# Tuning a nanobody against a ribbon-helix-helix protein

The target is a CopG domain-containing ribbon-helix-helix protein from unclassified Caudoviricetes, possibly just one domain of it: MTGIRVYTLLTPGQKAELTALAAKLDRSVSYLIGRAIKDHIGGRARYSSAEATKKVFTRTDKETADRVKAVAAANSVHEWEVVNAAVETYLEAQN

The starting binder is a nanobody (VHH): DVQLQASGGGSVQAGGSLRLSCVASQNISFQDFAGWYRQVPGSQRERVALIYKDKSYYAGSVEGRFTISRDNAKNSIYLQMNNLKPEDSAVYYCRAPPSATYWGQGTQVTVSS

Modelled complex:
Amino acid sequence: MTGIRVYTLLTPGQKAELTALAAKLDRSVSYLIGRAIKDHIGGRARYSSAEATKKVFTRTDKETADRVKAVAAANSVHEWEVVNAAVETYLEAQN
Amino acid sequence: DVQLQASGGGSVQAGGSLRLSCVASQNISFQDFAGWYRQVPGSQRERVALIYKDKSYYAGSVEGRFTISRDNAKNSIYLQMNNLKPEDSAVYYCRAPPSATYWGQGTQVTVSS
Repeated sequence: MTGIRVYTLLTPGQKAELTALAAKLDRSVSYLIGRAIKDHIGGRARYSSAEATKKVFTRTDKETADRVKAVAAANSVHEWEVVNAAVETYLEAQN
Repeated sequence: DVQLQASGGGSVQAGGSLRLSCVASQNISFQDFAGWYRQVPGSQRERVALIYKDKSYYAGSVEGRFTISRDNAKNSIYLQMNNLKPEDSAVYYCRAPPSATYWGQGTQVTVSS
């Protein structure tokens, strides 16, 4: 249980797709969110809060959590929106 | 080799209907997850409609107008699009389980006012 808790909000469709992928990979949704942050933060996805109602979280290291904060500040958005964009980019990369 | 083949696109006037079809080769299954996505040039791909297990999910912009369905015997999924609007114009893509190797070829839908 080492790490800093980071959350996001997902649309119902994002959550359904992420849950399906987690099941296919025999991993948790939390694990995949962690991978998304590490691998895809700062991508060129647009930040959007529309229909994002499903709260989910992960735990990550301080360096990664600090990167989320820095990207959020640089783009004038909430941290959860940075994570949402990273998840979206991750799901597109799997496709 | 084409693994997913989307068809049924075309040009229609606003208020019209189209039905898209996607047939998967026998090595691809729509059993667990299937979905329709769309993309306008210069934009990211948008989720339109998904089936995961027994539930369907729709983008808010299409809910009530579009219906996704699945026919396992034909290894196919469909998208019934009613009351089409100009903002529905896009290339539509179908998907099997999340994997880059199952990315279907798109079909163009153009809705004129």

The site is mostly helical, spanning target Pro12 to Lys24 and Glu88 through to the C-terminal Asn95. The binder covers the first stretch with CDR side chains, while its framework Arg47 forms salt bridges with target Glu17 and Glu88.

All structures and binding outcomes here come from computation, not experiment. Numbering is sequential along each chain, with no antibody scheme applied.

## Design 1: L50Q/Y57L

In the binder's CDR2, Leu50 rests on target Gly13, and Tyr57 covers target Pro12 and Ala16. With both swapped, predicted affinity decreases sharply, and no reliable pose emerges. This small nonpolar patch may suit neither a polar amide nor the loss of a broad ring.

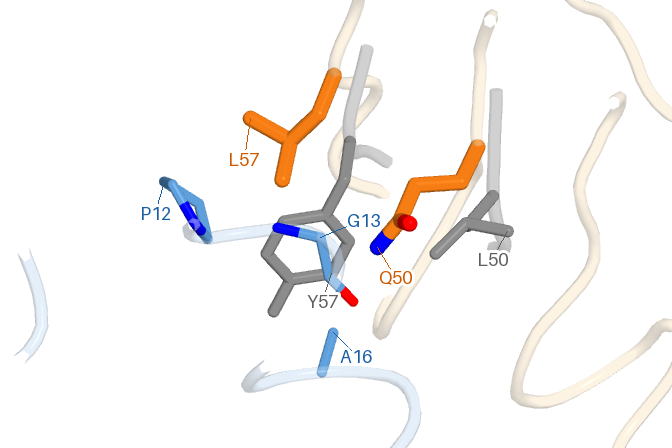
L50Q/Y57L near target Pro12, Gly13 and Ala16, with old side chains gray, new ones orange and target residues blue. Each close-up shows one of several predicted models, with close polar atoms joined by dashes; some don't hold up in repeat predictions, and the text doesn't count them.

## Design 2: Y52N

Binder Tyr52, also in CDR2, lies against target Thr19 and Ala20. Asparagine here decreases predicted affinity and leaves the pose uncertain. A short amide probably cannot cover the helix as the ring does.

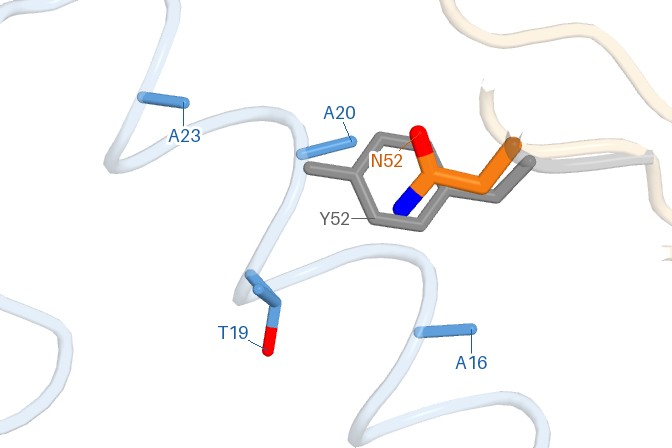
Y52N beside target Ala16, Thr19, Ala20 and Ala23.

## Design 3: Y57F/A59L/S99D

Binder Tyr57 covers target Pro12 and Ala16, Ala59 grazes target Glu51, and Ser99 in CDR3 brushes target Lys24, Gln94 and Asn95. Predicted affinity decreases. The complex cannot be placed with confidence, so the lost hydroxyl, added bulk and new charge all remain suspects.

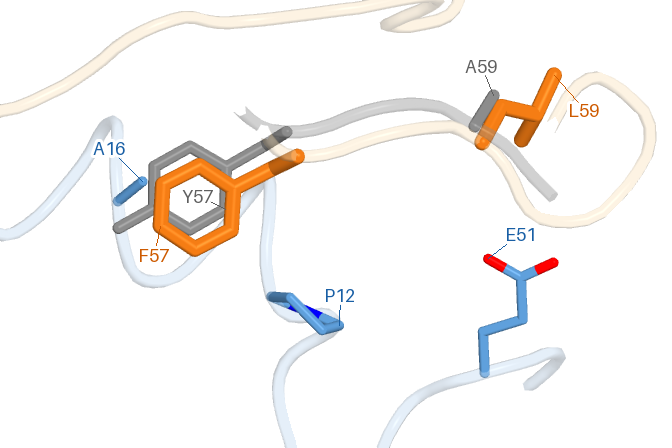
Y57F/A59L with target Pro12, Ala16 and Glu51.

## Design 4: Y52L/P97H/S99N

Binder Tyr52 meets target Thr19 and Ala20, while Pro97 packs on target Lys24 and Ser99 skims it. The result is a decrease in predicted affinity. Leu52 reaches target Ala16, Thr19 and Ala20, and Asn99 meets Leu21 and Lys24, but His97 hardly touches Lys24. Looser packing at 97 or the missing ring at 52 could outweigh the gains.

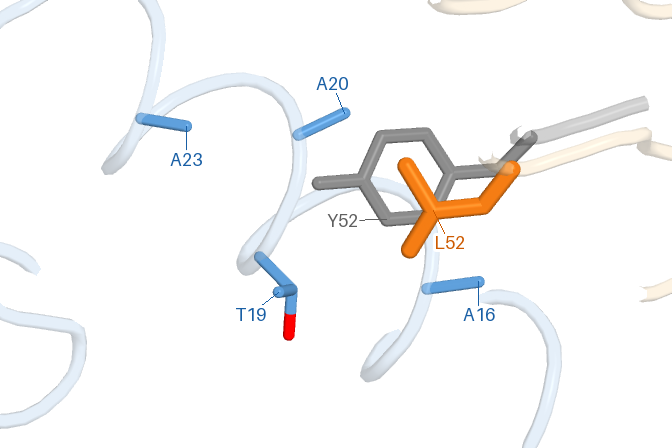
Y52L against target Ala16, Thr19, Ala20 and Ala23.

## Design 5: Y57M/R95H/A100N

Besides the Tyr57 contact with target Pro12 and Ala16, these swaps affect binder Arg95, hydrogen-bonded to target Asn95, and Ala100, which grazes that same residue. Predicted affinity decreases steeply, with no dependable pose. Histidine may lack arginine's reach, though its effect is not isolated.

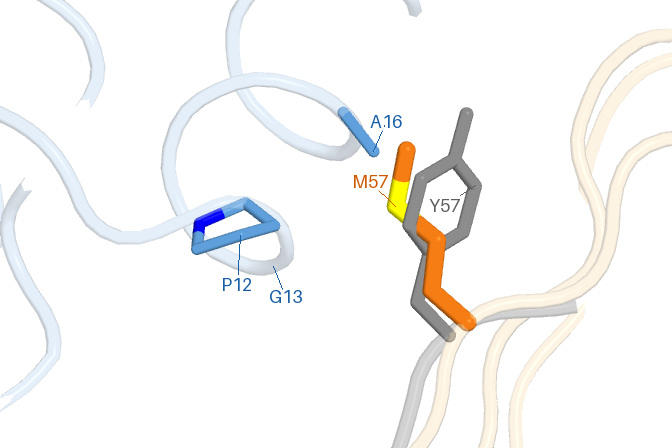
Y57M near target Pro12, Gly13 and Ala16.

## Design 6: F33P/Y52V/R95K

Binder Phe33, in CDR1, packs on target Glu17 and Ala20, Tyr52 on Thr19 and Ala20, and Arg95 bonds to target Asn95. A large decrease in predicted affinity follows, and the binding mode is unresolved. Removing both rings plausibly leaves the helix uncovered around Ala20.

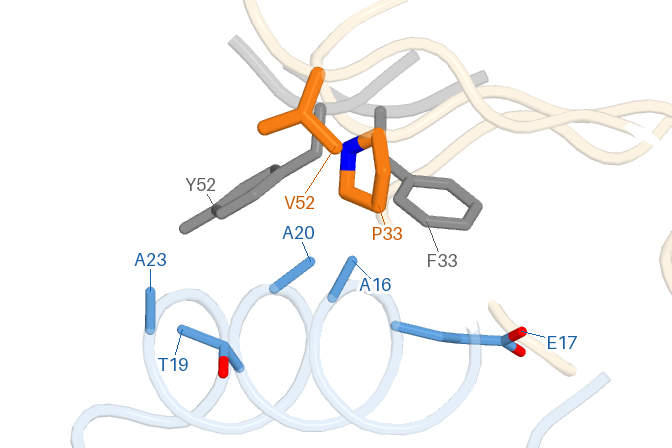
F33P/Y52V laid onto the earlier design's pose, with target Ala16, Glu17, Thr19 and Ala20.

## Design 7: P98I/S99N

In CDR3, Pro98 touches target Leu21, and Ser99 only brushes target Lys24, Gln94 and Asn95. Predicted affinity increases, making this the running best.

Ile98 spreads across target Glu17, Ala20, Leu21 and Lys24, Asn99 packs on Lys24, and binder Arg47 adds packing against Glu17. A branched hydrocarbon should suit this surface, since even glutamate and lysine have nonpolar stems, but the two swaps share the credit.

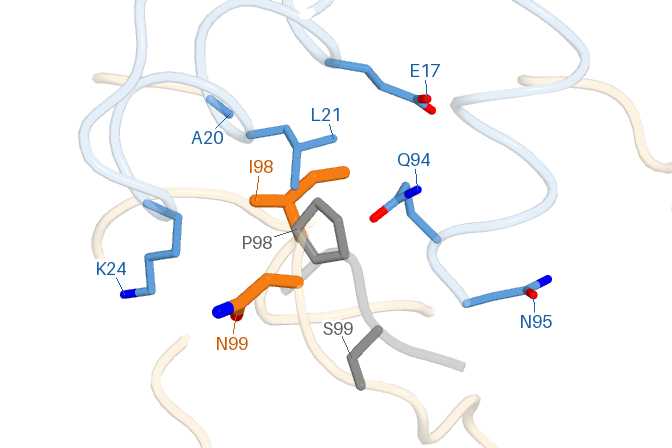
P98I/S99N among target Glu17, Ala20, Leu21 and Lys24.

## Design 8: P97I/T101A

In the running best, Pro97 only skims target Lys24, and Thr101, further along CDR3, rests on target Asn95. Predicted affinity is essentially unchanged, so neither swap is kept.

Ile97 engages target Leu21 and Lys24, Ala101 meets Gln94, and binder Asp32 forms a salt bridge with Lys24. However, binder Ile98 loses target Glu17 and Ala20, so gains and losses may cancel.

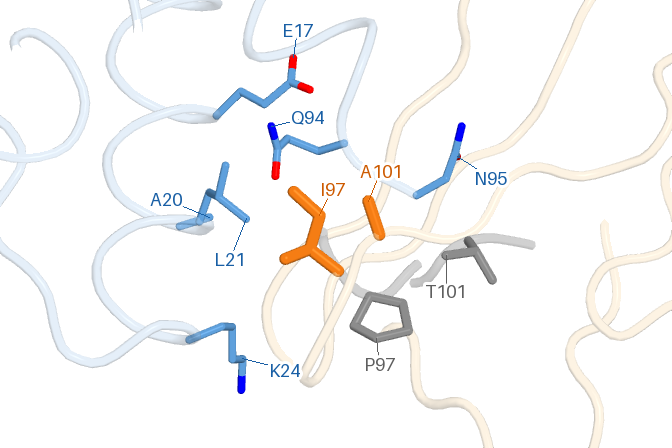
P97I/T101A with target Leu21, Lys24, Gln94 and Asn95.

## Design 9: S29R/Q31D/T101A

Ser29 and Gln31 in CDR1 have no lasting target contact, while Thr101 lies on target Asn95. Here predicted affinity decreases markedly. Ala101 keeps that contact and the new charges find no partner, yet binder Tyr37, Tyr52 and Ile98 lose packing on target Glu17, Thr19 and Lys24, respectively. The effect looks indirect.

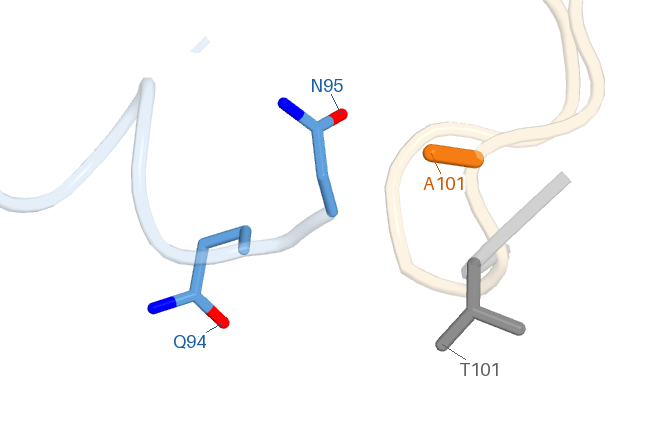
T101A beside target Gln94 and Asn95.

## Design 10: K53N/T101A

Lys53 in CDR2 makes no steady contact, and Thr101 again starts on target Asn95. The pair decreases predicted affinity. Asn53 stays unengaged, Ala101 only grazes Asn95, and binder Tyr37 and Arg47 stop packing on target Glu17. Removing a positive charge near a glutamate-bearing site might contribute.

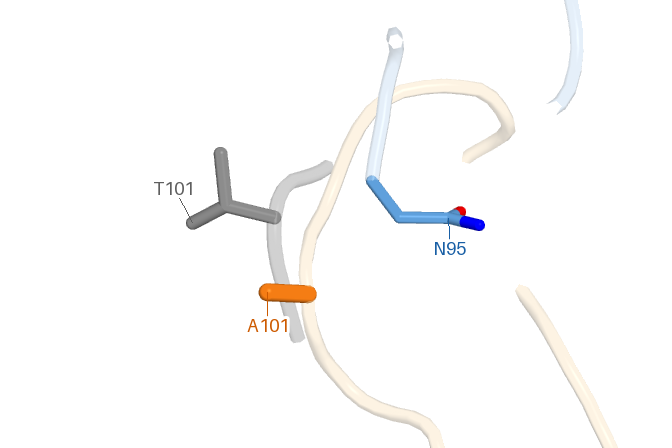
T101A next to target Asn95.

## Design 11: F33G/Y52Q/I98Y

Binder Phe33, Tyr52 and Ile98 converge on target Ala20 and together span Glu17 to Lys24. Predicted affinity decreases heavily, and no trustworthy pose remains. As in design 6, both rings are gone, and tyrosine at 98 evidently does not compensate.

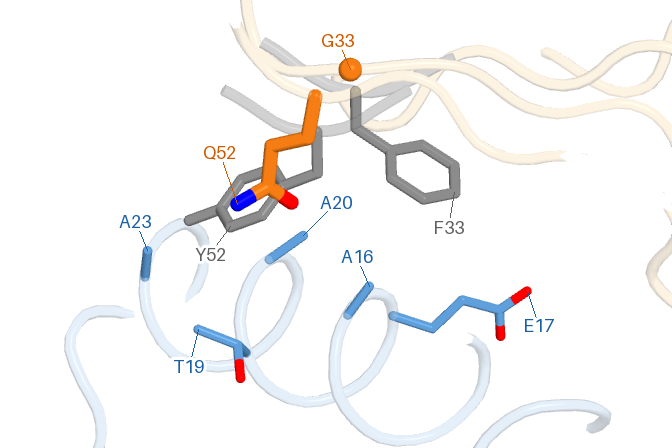
F33G/Y52Q laid onto the earlier design's pose, with target Ala16, Glu17, Thr19 and Ala20.

## Design 12: Q31D

Binder Gln31 has no stable partner on the target. This swap alone brings a large decrease in predicted affinity. Asp31 has no partner either, but binder Tyr37 and Arg47 lose packing on target Glu17, and Asn99 leaves Lys24. Q31D could therefore account for design 9, although direct contacts do not explain how.

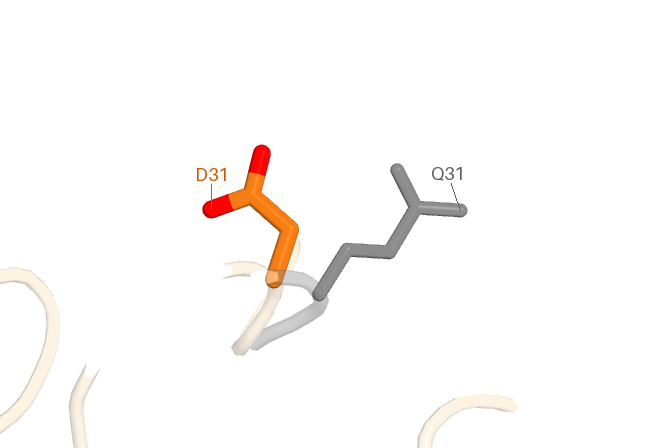
Q31D, with no target residue close enough to draw.

## Design 13: Y52N

Binder Tyr52 still lies on target Thr19 and Ala20, now alongside the altered CDR3. Predicted affinity decreases sharply. Asn52 makes no steady contact and the pose shifts: binder Phe33 slides from target Glu17 and Ala20 to Ala16, Tyr57 loses Ala16, and binder Glu63 approaches the like-charged target Glu51. The tyrosine seems to help hold the binder in register.

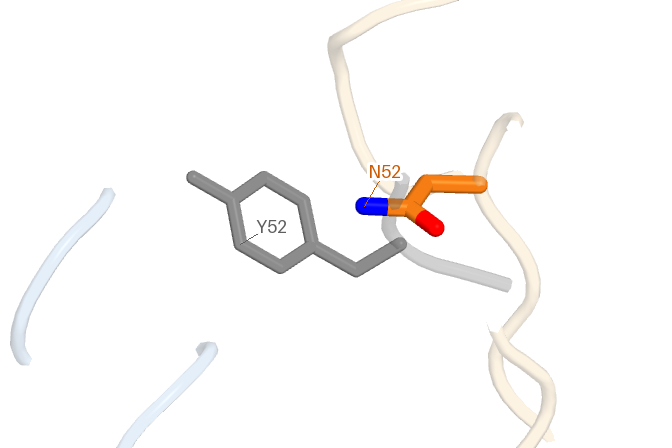
Y52N with the old binder laid onto the new pose and no target residue close enough to draw.

## Design 14: A100W

Binder Ala100 lightly touches target Gln94 and Asn95. With tryptophan there, predicted affinity decreases. The indole reaches target Ala20, Leu21, Lys24 and Gln94, but binder Ile98 loses Glu17 and Leu21. The ring probably competes for surface that its neighbor already covers.

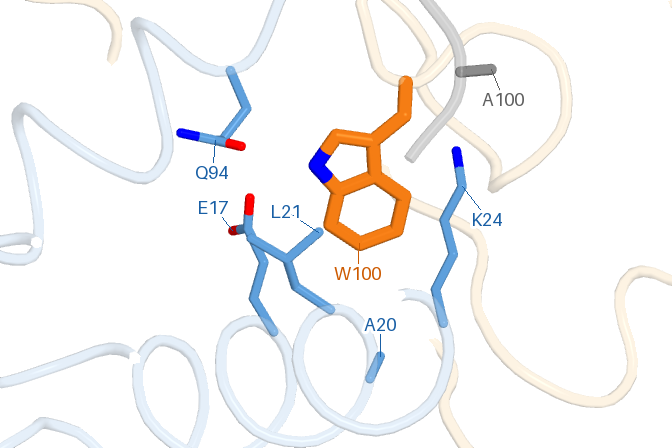
A100W among target Ala20, Leu21, Lys24 and Gln94.

## Design 15: Q31D/A34L/P97I

Gln31 and Ala34 in CDR1 make no steady target contact, and Pro97 just brushes target Lys24. Predicted affinity increases, and all three swaps enter the running best.

Ile97 packs on target Leu21 and Lys24, binder Phe33 gains Ala16, and binder Arg95 hydrogen-bonds to the backbone of target Leu91 and Gln94. Some packing on target Glu17 and Thr19 is lost, and Asp31 and Leu34 remain unengaged. Since Q31D alone lowers predicted affinity and P97I with T101A leaves it level, the combination appears to matter. Leu34 might reshape the binder from within, but it is never tested alone.

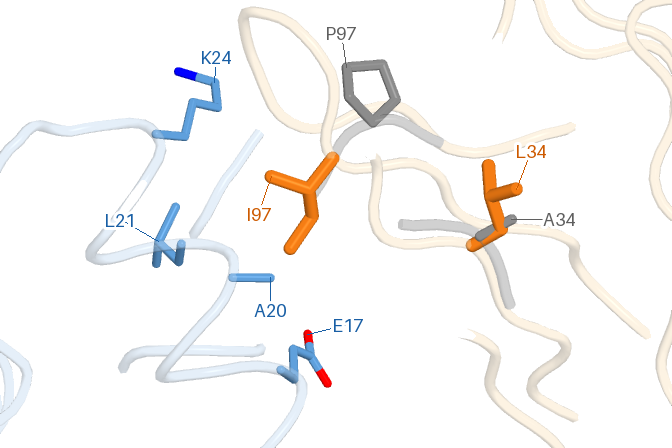
A34L/P97I with target Glu17, Ala20, Leu21 and Lys24.

## Design 16: T101A

Binder Thr101 now rests on target Gln94. Trimming it to alanine increases predicted affinity, and this becomes the running best.

Ala101 keeps Gln94, Ile97 gains target Ala20, and framework Trp103 packs on target Glu92 and hydrogen-bonds to its backbone. The smaller side chain may let the binder settle closer. Designs 8 to 10 carry this swap without a predicted gain, so any benefit probably depends on the surrounding residues.

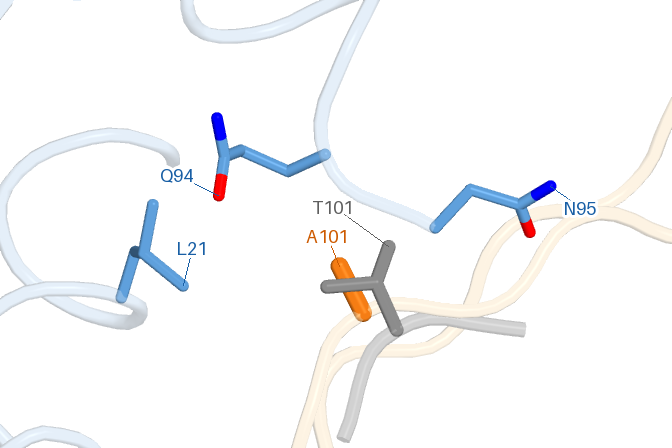
T101A near target Leu21, Gln94 and Asn95.

## Design 17: Y52S

By now, binder Tyr52 packs only on target Ala20. Serine in its place decreases predicted affinity. Ser52 holds no steady contact, presumably because it is too short to reach the helix.

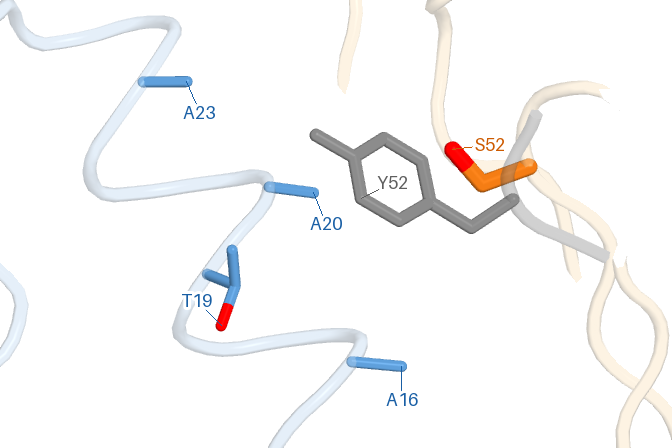
Y52S facing target Ala16, Thr19, Ala20 and Ala23.

## The overall best design

Design 16, carrying Q31D/A34L/P97I/P98I/S99N/T101A, is the overall best: DVQLQASGGGSVQAGGSLRLSCVASQNISFDDFLGWYRQVPGSQRERVALIYKDKSYYAGSVEGRFTISRDNAKNSIYLQMNNLKPEDSAVYYCRAIINAAYWGQGTQVTVSS

Its predicted affinity is far above the start's, and its interface is modelled with confidence. In this complex, binder Asp31 and Asp32 form salt bridges with target Lys24, and Ile98 meets Lys24 through a backbone hydrogen bond.

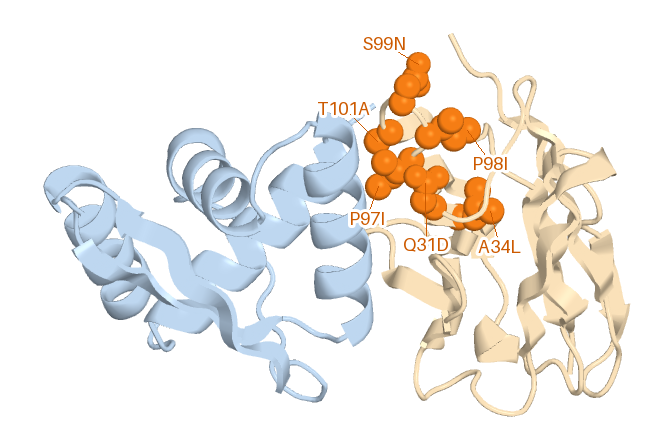
The whole final complex, with the target pale blue, the binder pale orange and side chains that differ from the start as orange spheres.

## What this target wants from a binder

The predictions favor broad nonpolar cover along the target helix from Pro12 to Lys24. That means rings at binder 33, 52 and 57, leucine at 50, and isoleucines at 97 and 98, with Ile97 lying over target Ala20, Leu21 and Lys24. The case for Tyr52 is clearest, since single swaps test it; the others change only in combinations.

Around that patch, the models favor complementary polar groups. Binder Arg47 pairs with target Glu17 and Glu88, Tyr37 bonds to Glu17, and CDR1 aspartates face Lys24. Binder Arg95 pairs with Glu17 too and, with Trp103, bonds to the target's C-terminal backbone, next to a small Ala101.

The predictions disfavor short polar residues at 52, tryptophan at 100, and Asp31 without its accompanying swaps. They also caution against judging a swap by its own new contacts, because its neighbors may lose theirs.